# Reading the interface of a minibinder, mutation by mutation

Our target is a probable nicotinate-nucleotide adenylyltransferase from Bacillales.

Here is its sequence: MKRIGIIGGTFDPPHFGHLLIAEQALEECELDEVWFMPTRIPPHKQGSNLCTDEERIEMVERAIESNPSFRLMLVEFERQGPSYTIDTIKELRSRYKDHSFYFIIGGDMIEYLPKWKDIDELLLMVTFVGVKRPGHPCKSIYSNDVILLEAPQLEISSTEIRERLFNGRSVRYLLPDSVICYIKEQGIYGKG

And here is the starting minibinder: GAEFDRRIFEVESALMRLLDVIEGLPWEKNQASLNEIYRLYNEAKGAAETDEDRENLADAKSIAERYAGMIAHQKRWQLYGNQ

Here is the predicted structure of the unmutated complex.
Amino acid sequence: MKRIGIIGGTFDPPHFGHLLIAEQALEECELDEVWFMPTRIPPHKQGSNLCTDEERIEMVERAIESNPSFRLMLVEFERQGPSYTIDTIKELRSRYKDHSFYFIIGGDMIEYLPKWKDIDELLLMVTFVGVKRPGHPCKSIYSNDVILLEAPQLEISSTEIRERLFNGRSVRYLLPDSVICYIKEQGIYGKG
Amino acid sequence: GAEFDRRIFEVESALMRLLDVIEGLPWEKNQASLNEIYRLYNEAKGAAETDEDRENLADAKSIAERYAGMIAHQKRWQLYGNQ
């Protein structure tokens, strides 16, 4: 039975905050792999400053290329429209019957789990892994059903990285150099 | 122009941030984020000068309306669907 972590997000762009959380879950939960699962952007015309799905896929591939335990998972690109976690997990379990899934979320989302669509059903199908800062309380009625990891977190956001790139500011050491090189080659995120 | 480019970038970036968190946060927080996006959108609209600017606005608005629909569905579900 393979133990698979899942980290979802827009990855616009992926950064060391994502990679650190994935590595911590990999080690502390004794996972075999962590799958990076990009979310589709709603349909829009070409020519906006929004990153394309193909560009985000390439950025994630570059971000994880040095870690053989990290893998790209494109299941959400096989459906039209928004994806809910319950629907995605049902699809993955159907495809990978010999896999156990660990869904990785930020600690600030743990207290909102009771409000997730079909959460009681979802808890029967996956183990949630919440990553929180040491000494920060985490309140949830599901705290017995969630693995809580206490680890330092990087205060890195894709929004700040996009803003820095738009304004021609350095993003070195916020995300992998290979991703930075790709962003600059493609002219992603504006005027840089 | 440069003012429009900056303002539409802010709208687009806020839309991407909302997409990143929308399932994980309650409808109230998502609605507050969407309200801020509409405020930024109106500022960008005021700076639009070209047909390309207006096309970018139309795309951003289309995405924002899709999130509005998702949040409305989330609100109904969070208020009534766990019964």

Every structure we discuss is a computed model, and every binding outcome is a prediction drawn from those models, not a measurement.

## The first helix and the loop after it

In trial 1, we change the binder's R to D at position 17, in helix 1, and R to Y at position 66, in helix 3. Predicted affinity rises sharply. The old R17 only grazes target T159 and R162, whereas aspartate hydrogen-bonds to T159 and forms a salt bridge with R162. The tyrosine keeps the old contact with target P42 and spreads onto P43 and P82. Opposite charges attract, and aromatic rings sit well against prolines, so either mutation could explain the result. We carry both forward as the running best.

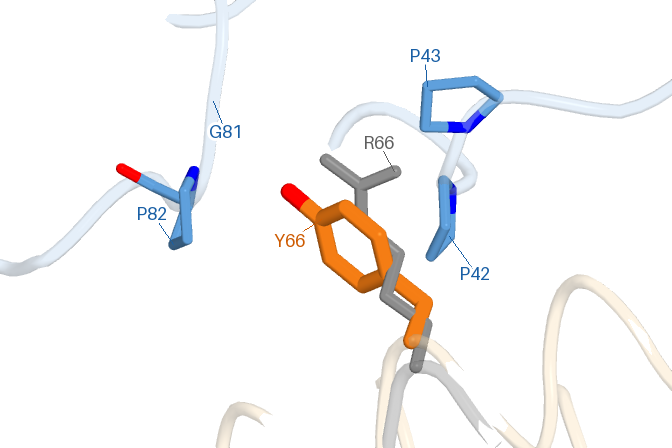
R to Y at position 66, with the old side chain gray, the new one orange, and target P42, P43, G81 and P82 blue. Dashes in these pictures mark polar contacts in a single prediction; only those that persist from model to model count as bonds in the text.

Trial 2 tries D to H at position 20 and P to M at position 26. The predicted loss is large. In the running best, D20 hydrogen-bonds to the side chain and backbone of target T10, while the binder's loop residue P26 rests against target Y112 and K115. The variant cannot be placed reliably, so we cannot say which interaction gives way.

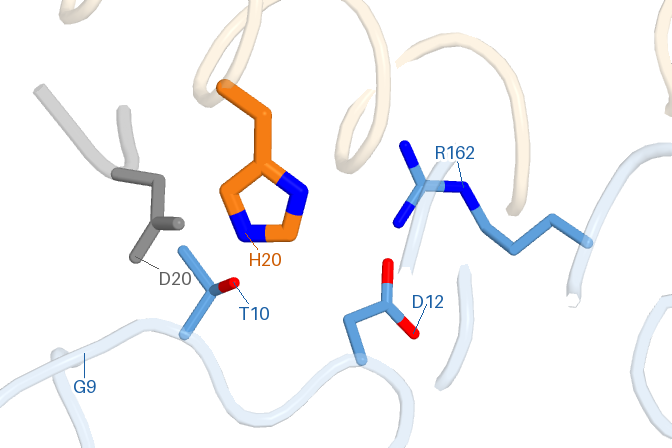
D to H at position 20, overlaid on the earlier design's pose near target G9, T10, D12 and R162.

For trial 3, take E to L at position 23 and P to D at position 26. The pair is predicted to be harmless. Leucine stays against target Y84 but loses the glutamate's hydrogen bonds to T85, and aspartate keeps the proline's partners. The backbone of binder G24 gains a hydrogen bond to target W116, which may compensate.

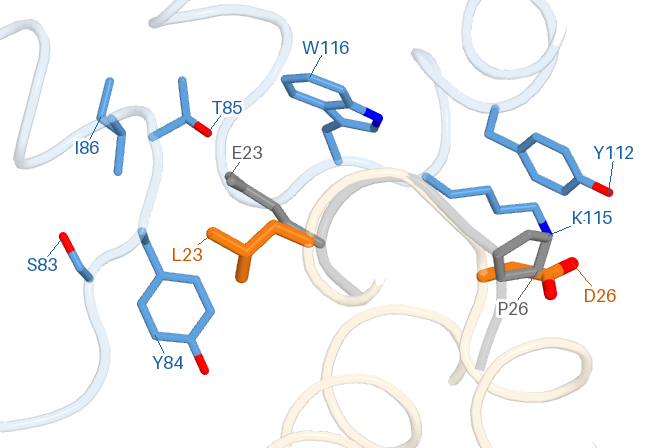
E to L at position 23 and P to D at position 26, among target Y84, T85, Y112, K115 and W116.

Trial 4 combines L to Y at position 19 with E to D at position 23, and predicted affinity falls. Tyrosine reaches the backbone of target R40 but gives up the leucine's contacts with T10 and T39. The shorter acid at 23 no longer hydrogen-bonds to target T85. Either change could be responsible.

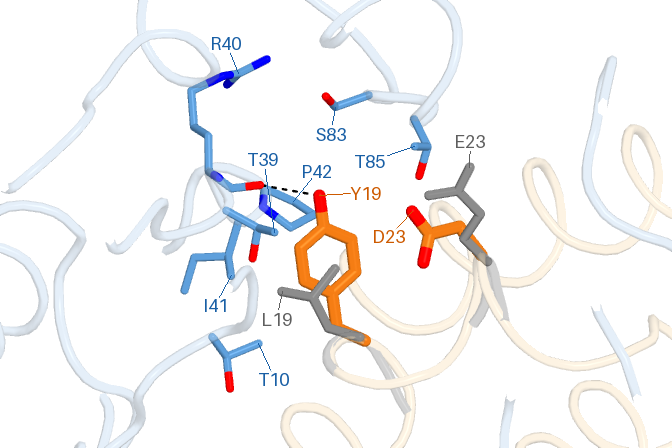
L to Y at position 19 and E to D at position 23, with target T10, T39, R40, I41, P42 and T85.

In trial 5, we have E to Q at position 12 and D to E at position 20. Predicted affinity holds steady. Glutamine keeps target L50 while letting go of N49. Glutamate preserves the aspartate's hydrogen bonds to target T10, which suggests that this site accepts an acid of either length.

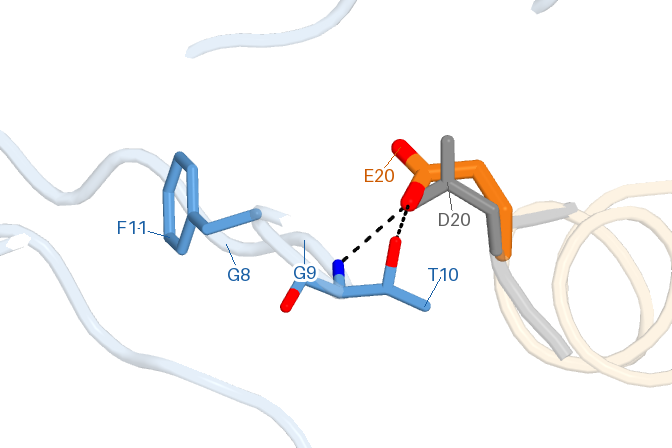
D to E at position 20, beside target G8, G9, T10 and F11.

Trial 6 brings D to T at position 20 and P to A at position 26. This variant is predicted to bind more weakly. Alanine still meets target Y112 and K115. Threonine bonds to the side chain of target T10 but misses its backbone. That missing bond is a plausible cause, although removing proline may also loosen the binder's loop.

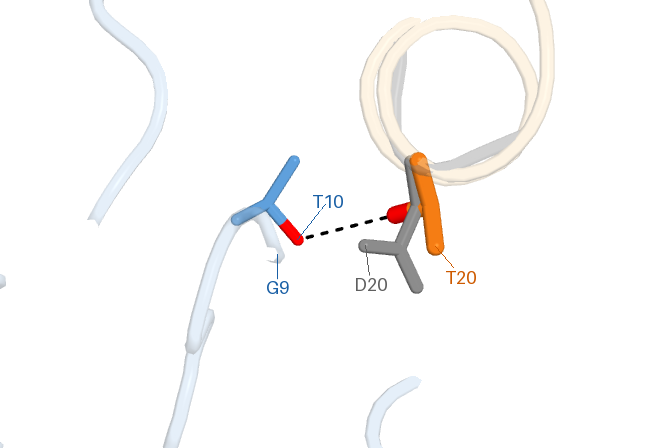
D to T at position 20, next to target G9 and T10.

Trial 7 pairs P to I at position 26 with N to E at position 82, in the binder's tail. Predicted affinity falls steeply, and there is no trustworthy pose to inspect. Binder N82 normally hydrogen-bonds to target D118, so an acid there might be repelled. Isoleucine might also fit poorly where proline meets target Y112 and K115.

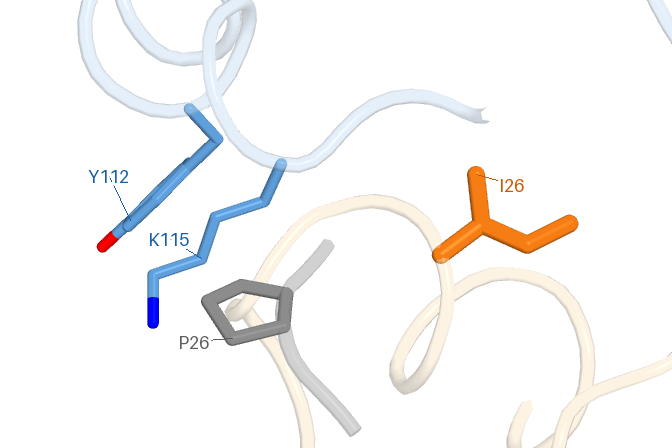
P to I at position 26, superimposed on the earlier design's pose beside target Y112 and K115.

## Around the target's P42, W116 and R162

In trial 8, the mutations are L to Y at position 19 and Y to H at position 67. The design is inferior by the score. Tyrosine at 19 again trades target T10 for R40, while histidine, in helix 3, loses the old ring's contact with target P42. In both trials with Y19, binder Y66 also loses target P43, hinting that the larger residue disturbs the fit along this target loop.

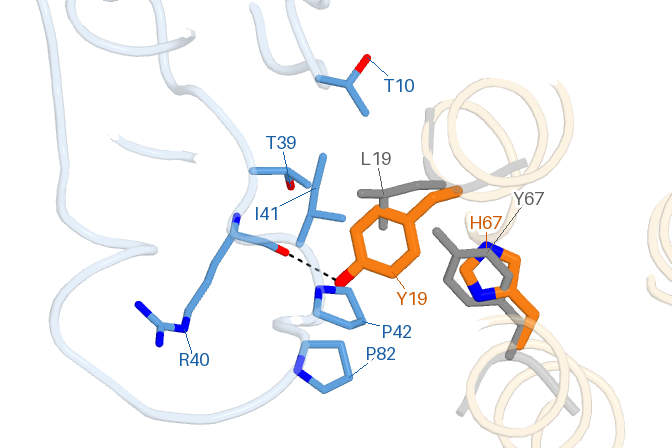
L to Y at position 19 and Y to H at position 67, with target T10, T39, R40, I41, P42 and P82.

Trial 9 takes G to I at position 24, at the end of helix 1, and Q to M at position 78, in helix 3. There is no clear predicted gain or loss. Isoleucine settles against target M109 and W116, which glycine hardly reaches, and its backbone hydrogen-bonds to W116. Methionine stays on target K115 but lacks the glutamine's bond to that backbone. The effects may cancel.

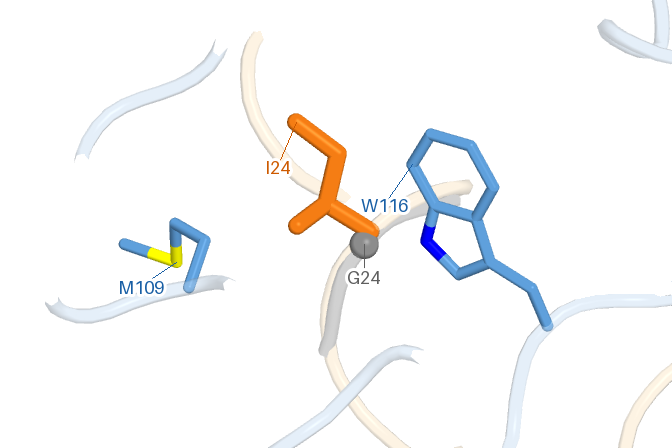
G to I at position 24, alongside target M109 and W116.

Now trial 10: F to I at position 9 and G to W at position 24. Together they are predicted to be harmful. Tryptophan reaches target T85, F103, M109 and W116, though binder E23 loses its contact with W116. Isoleucine keeps target F166 but drops the phenylalanine's contacts with R162 and E163. Notice that added contact in one place does not guarantee a predicted gain overall.

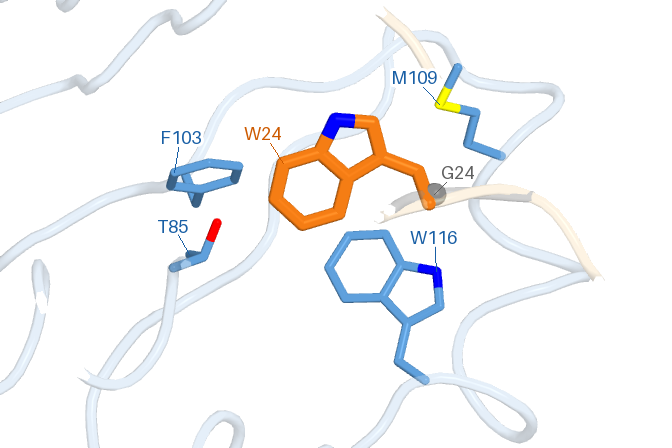
G to W at position 24, among target T85, F103, M109 and W116.

Trial 11 makes S to Y at position 13 and N to K at position 82. The variant is predicted to bind far more weakly, and its placement is too uncertain to read. The small serine hydrogen-bonds to target R162, where tyrosine may lack room. Position 82 has now taken either charge with a large predicted loss, so repulsion from target D118 cannot explain both. The asparagine itself may matter, or the accompanying mutations may be responsible.

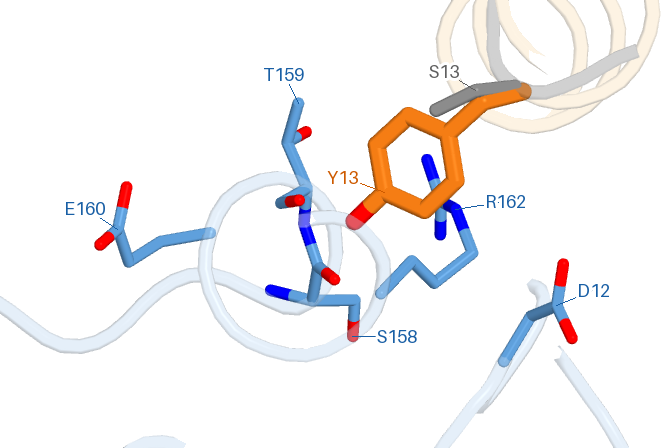
S to Y at position 13, laid over the earlier design's pose near target D12, T159 and R162.

## The third helix and the target's H44 loop

Trial 12 introduces D to Y at position 5, early in helix 1, and D to Q at position 59, in helix 3. Predicted affinity is essentially unchanged. Glutamine reproduces the aspartate's contacts with target H44, K45 and S48. Tyrosine turns a marginal position into one that touches target F166 and hydrogen-bonds to the backbone from G190 to G192. The contacts do not explain why this brings no benefit.

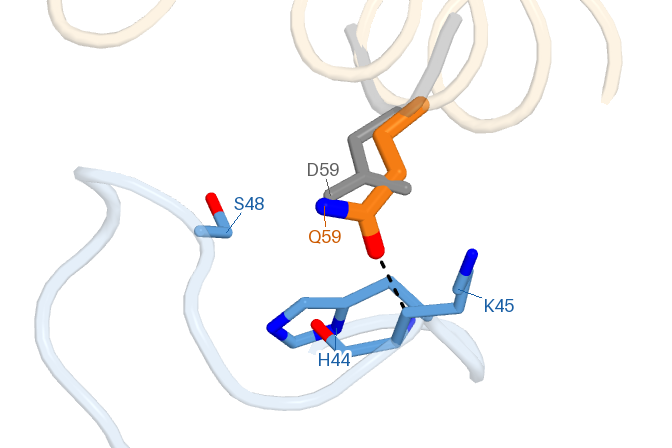
D to Q at position 59, facing target H44, K45 and S48.

Trial 13 introduces D to A at position 59 and H to E at position 73, both in helix 3. This design is predicted to bind more tightly. Alanine gives up target H44 and K45 and lies against G47 and S48. Nearby, binder N56 gains hydrogen bonds to target N49 and the backbone of G47, and binder E12 also bonds to N49.

Perhaps the smaller side chain lets this target loop settle against its neighbors. Position 73 makes little contact before or after, but we cannot separate its contribution. Both mutations join the running best.

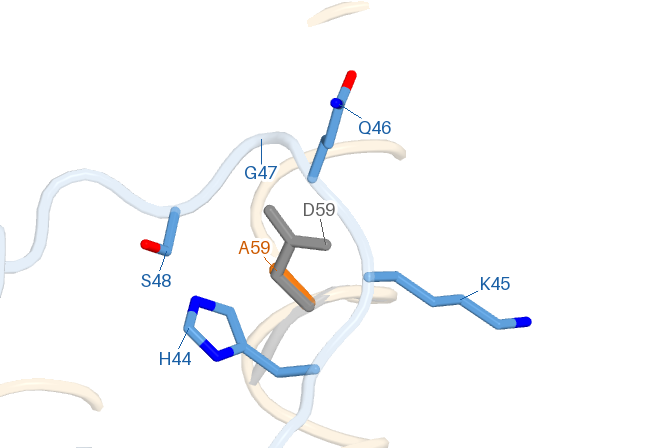
D to A at position 59, along the target loop from H44 to S48.

## Along the face of the first helix

In trial 14, we try F to H at position 9 and E to D at position 73. The score is about level with the new running best. Histidine retains target R162 and F166 and hydrogen-bonds to E163, so another flat ring seems able to stand in for phenylalanine. The shorter acid at 73 loses only a glancing contact with target Y84.

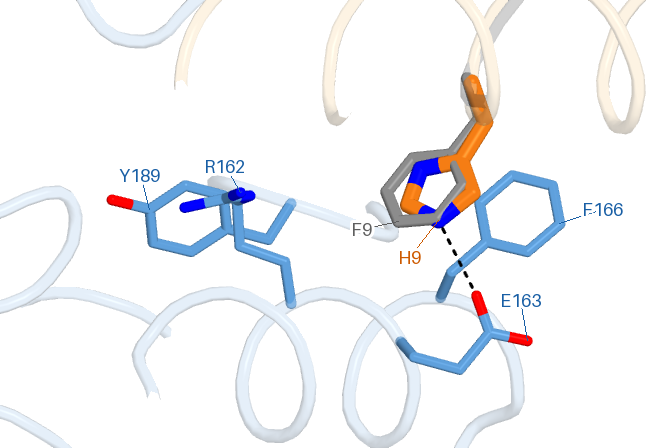
F to H at position 9, with target R162, E163, F166 and Y189.

Trial 15 uses F to L at position 9 and M to L at position 16. The result is a predicted loss. Like isoleucine earlier, leucine at 9 keeps only target F166. Leucine at 16 exchanges target T10 for R162, while binder E12 loses target N49 and binder S13 loses its backbone bond to R162. The pattern fits a preference for a ring at 9, though neither mutation is tested alone.

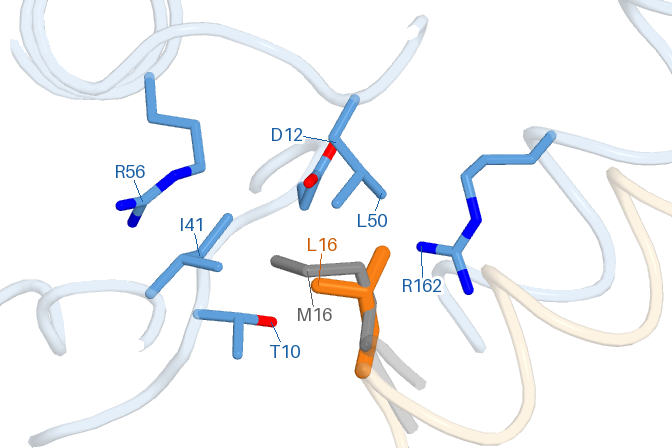
M to L at position 16, among target T10, D12, I41, L50 and R162.

For trial 16, consider L to A at position 19 and N to Q at position 56. These are predicted to be harmless. Alanine sheds most of the leucine's contact with target T10, T39, I41 and P42, and glutamine loses the hydrogen bonds to target G47 and N49. The contacts do not account for this tolerance, and it cautions us against crediting binder N56 for the outcome of trial 13.

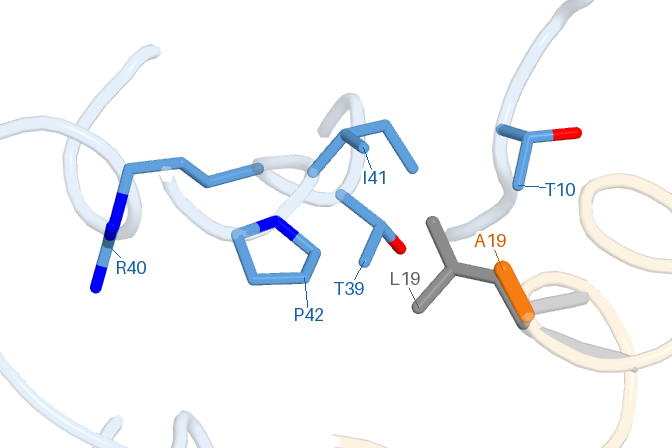
L to A at position 19, near target T10, T39, I41 and P42.

Trial 17 changes E to Q at position 23 and E to A at position 55. Predicted affinity stays about where it is. Glutamine loses target W116 but keeps Y84 and hydrogen-bonds to the backbones of S83 and T85, so the charge at 23 appears dispensable. Position 55, in helix 3, only brushes target Q46 and G47 either way.

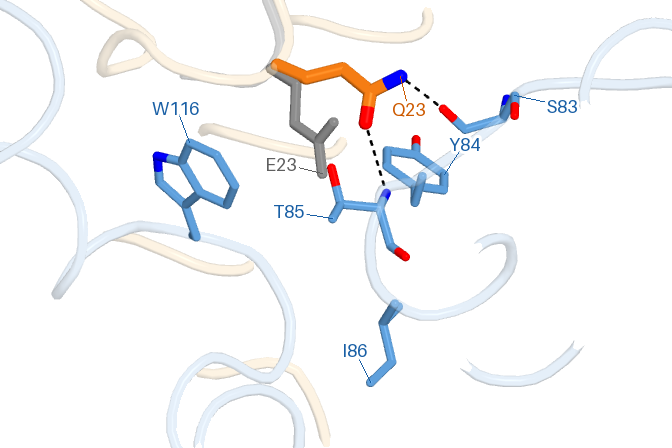
E to Q at position 23, beside target S83, Y84, T85 and W116.

Trial 18 combines M to E at position 16 with E to Q at position 23. Predicted affinity falls. Methionine lies against target T10, D12, I41 and L50. Glutamate leaves the hydrophobic I41 and L50 and, despite a salt bridge to target R56, puts its negative charge close to target D12. Since glutamine at 23 is tolerated in trial 17, position 16 is the likelier cause, although here the glutamine also lacks its bond to target T85.

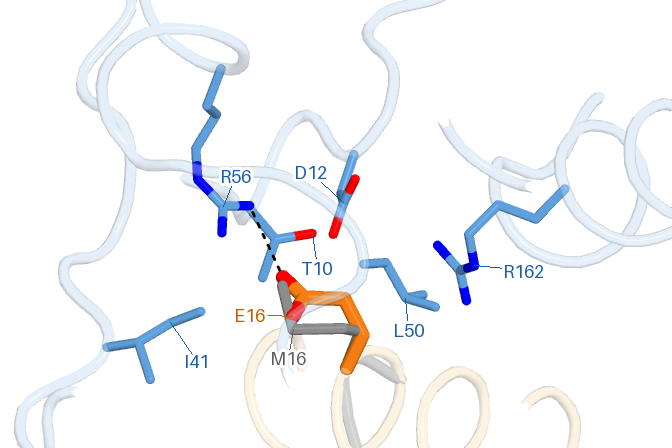
M to E at position 16, surrounded by target T10, D12, I41, L50, R56 and R162.

## The interface as a whole

The overall best is the design from trial 13, which is far superior to the start by the score. It carries R to D at position 17, D to A at position 59, R to Y at position 66 and H to E at position 73.

Here is its sequence: GAEFDRRIFEVESALMDLLDVIEGLPWEKNQASLNEIYRLYNEAKGAAETDEDRENLAAAKSIAEYYAGMIAEQKRWQLYGNQ

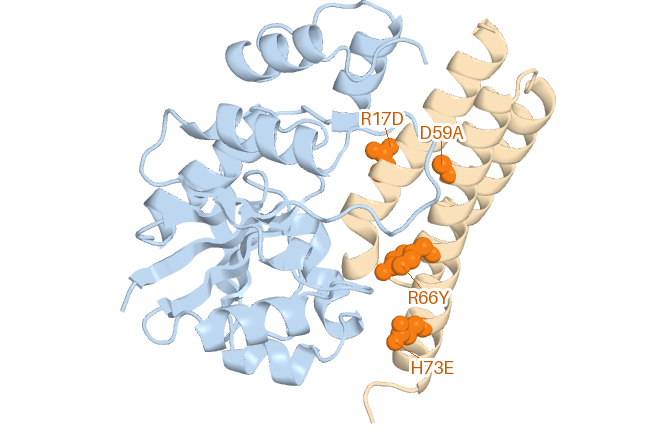
The whole final complex, with the target pale blue, the binder pale orange, and side chains that differ from the start as orange spheres.

So what does this target want? Along binder helix 1, the predictions favor a flat ring at 9 against target R162, E163 and F166, a small hydrogen-bonding residue at 13, and methionine at 16 against target I41 and L50. They favor acids at 17, facing target T159 and R162, and at 20, bonding to target T10. On helix 3, they favor tyrosine at 66 against the target's prolines and a small residue at 59 beside target G47 and S48. Position 23 is more forgiving, accepting leucine or glutamine.

Because the mutations come in pairs, each preference is an inference. With that caution, the predictions argue against an acid at 16, tyrosine at 13 or 19, and branched aliphatic residues at 9. They also favor keeping bulky hydrophobic residues out of position 26 and leaving the asparagine at 82 in place.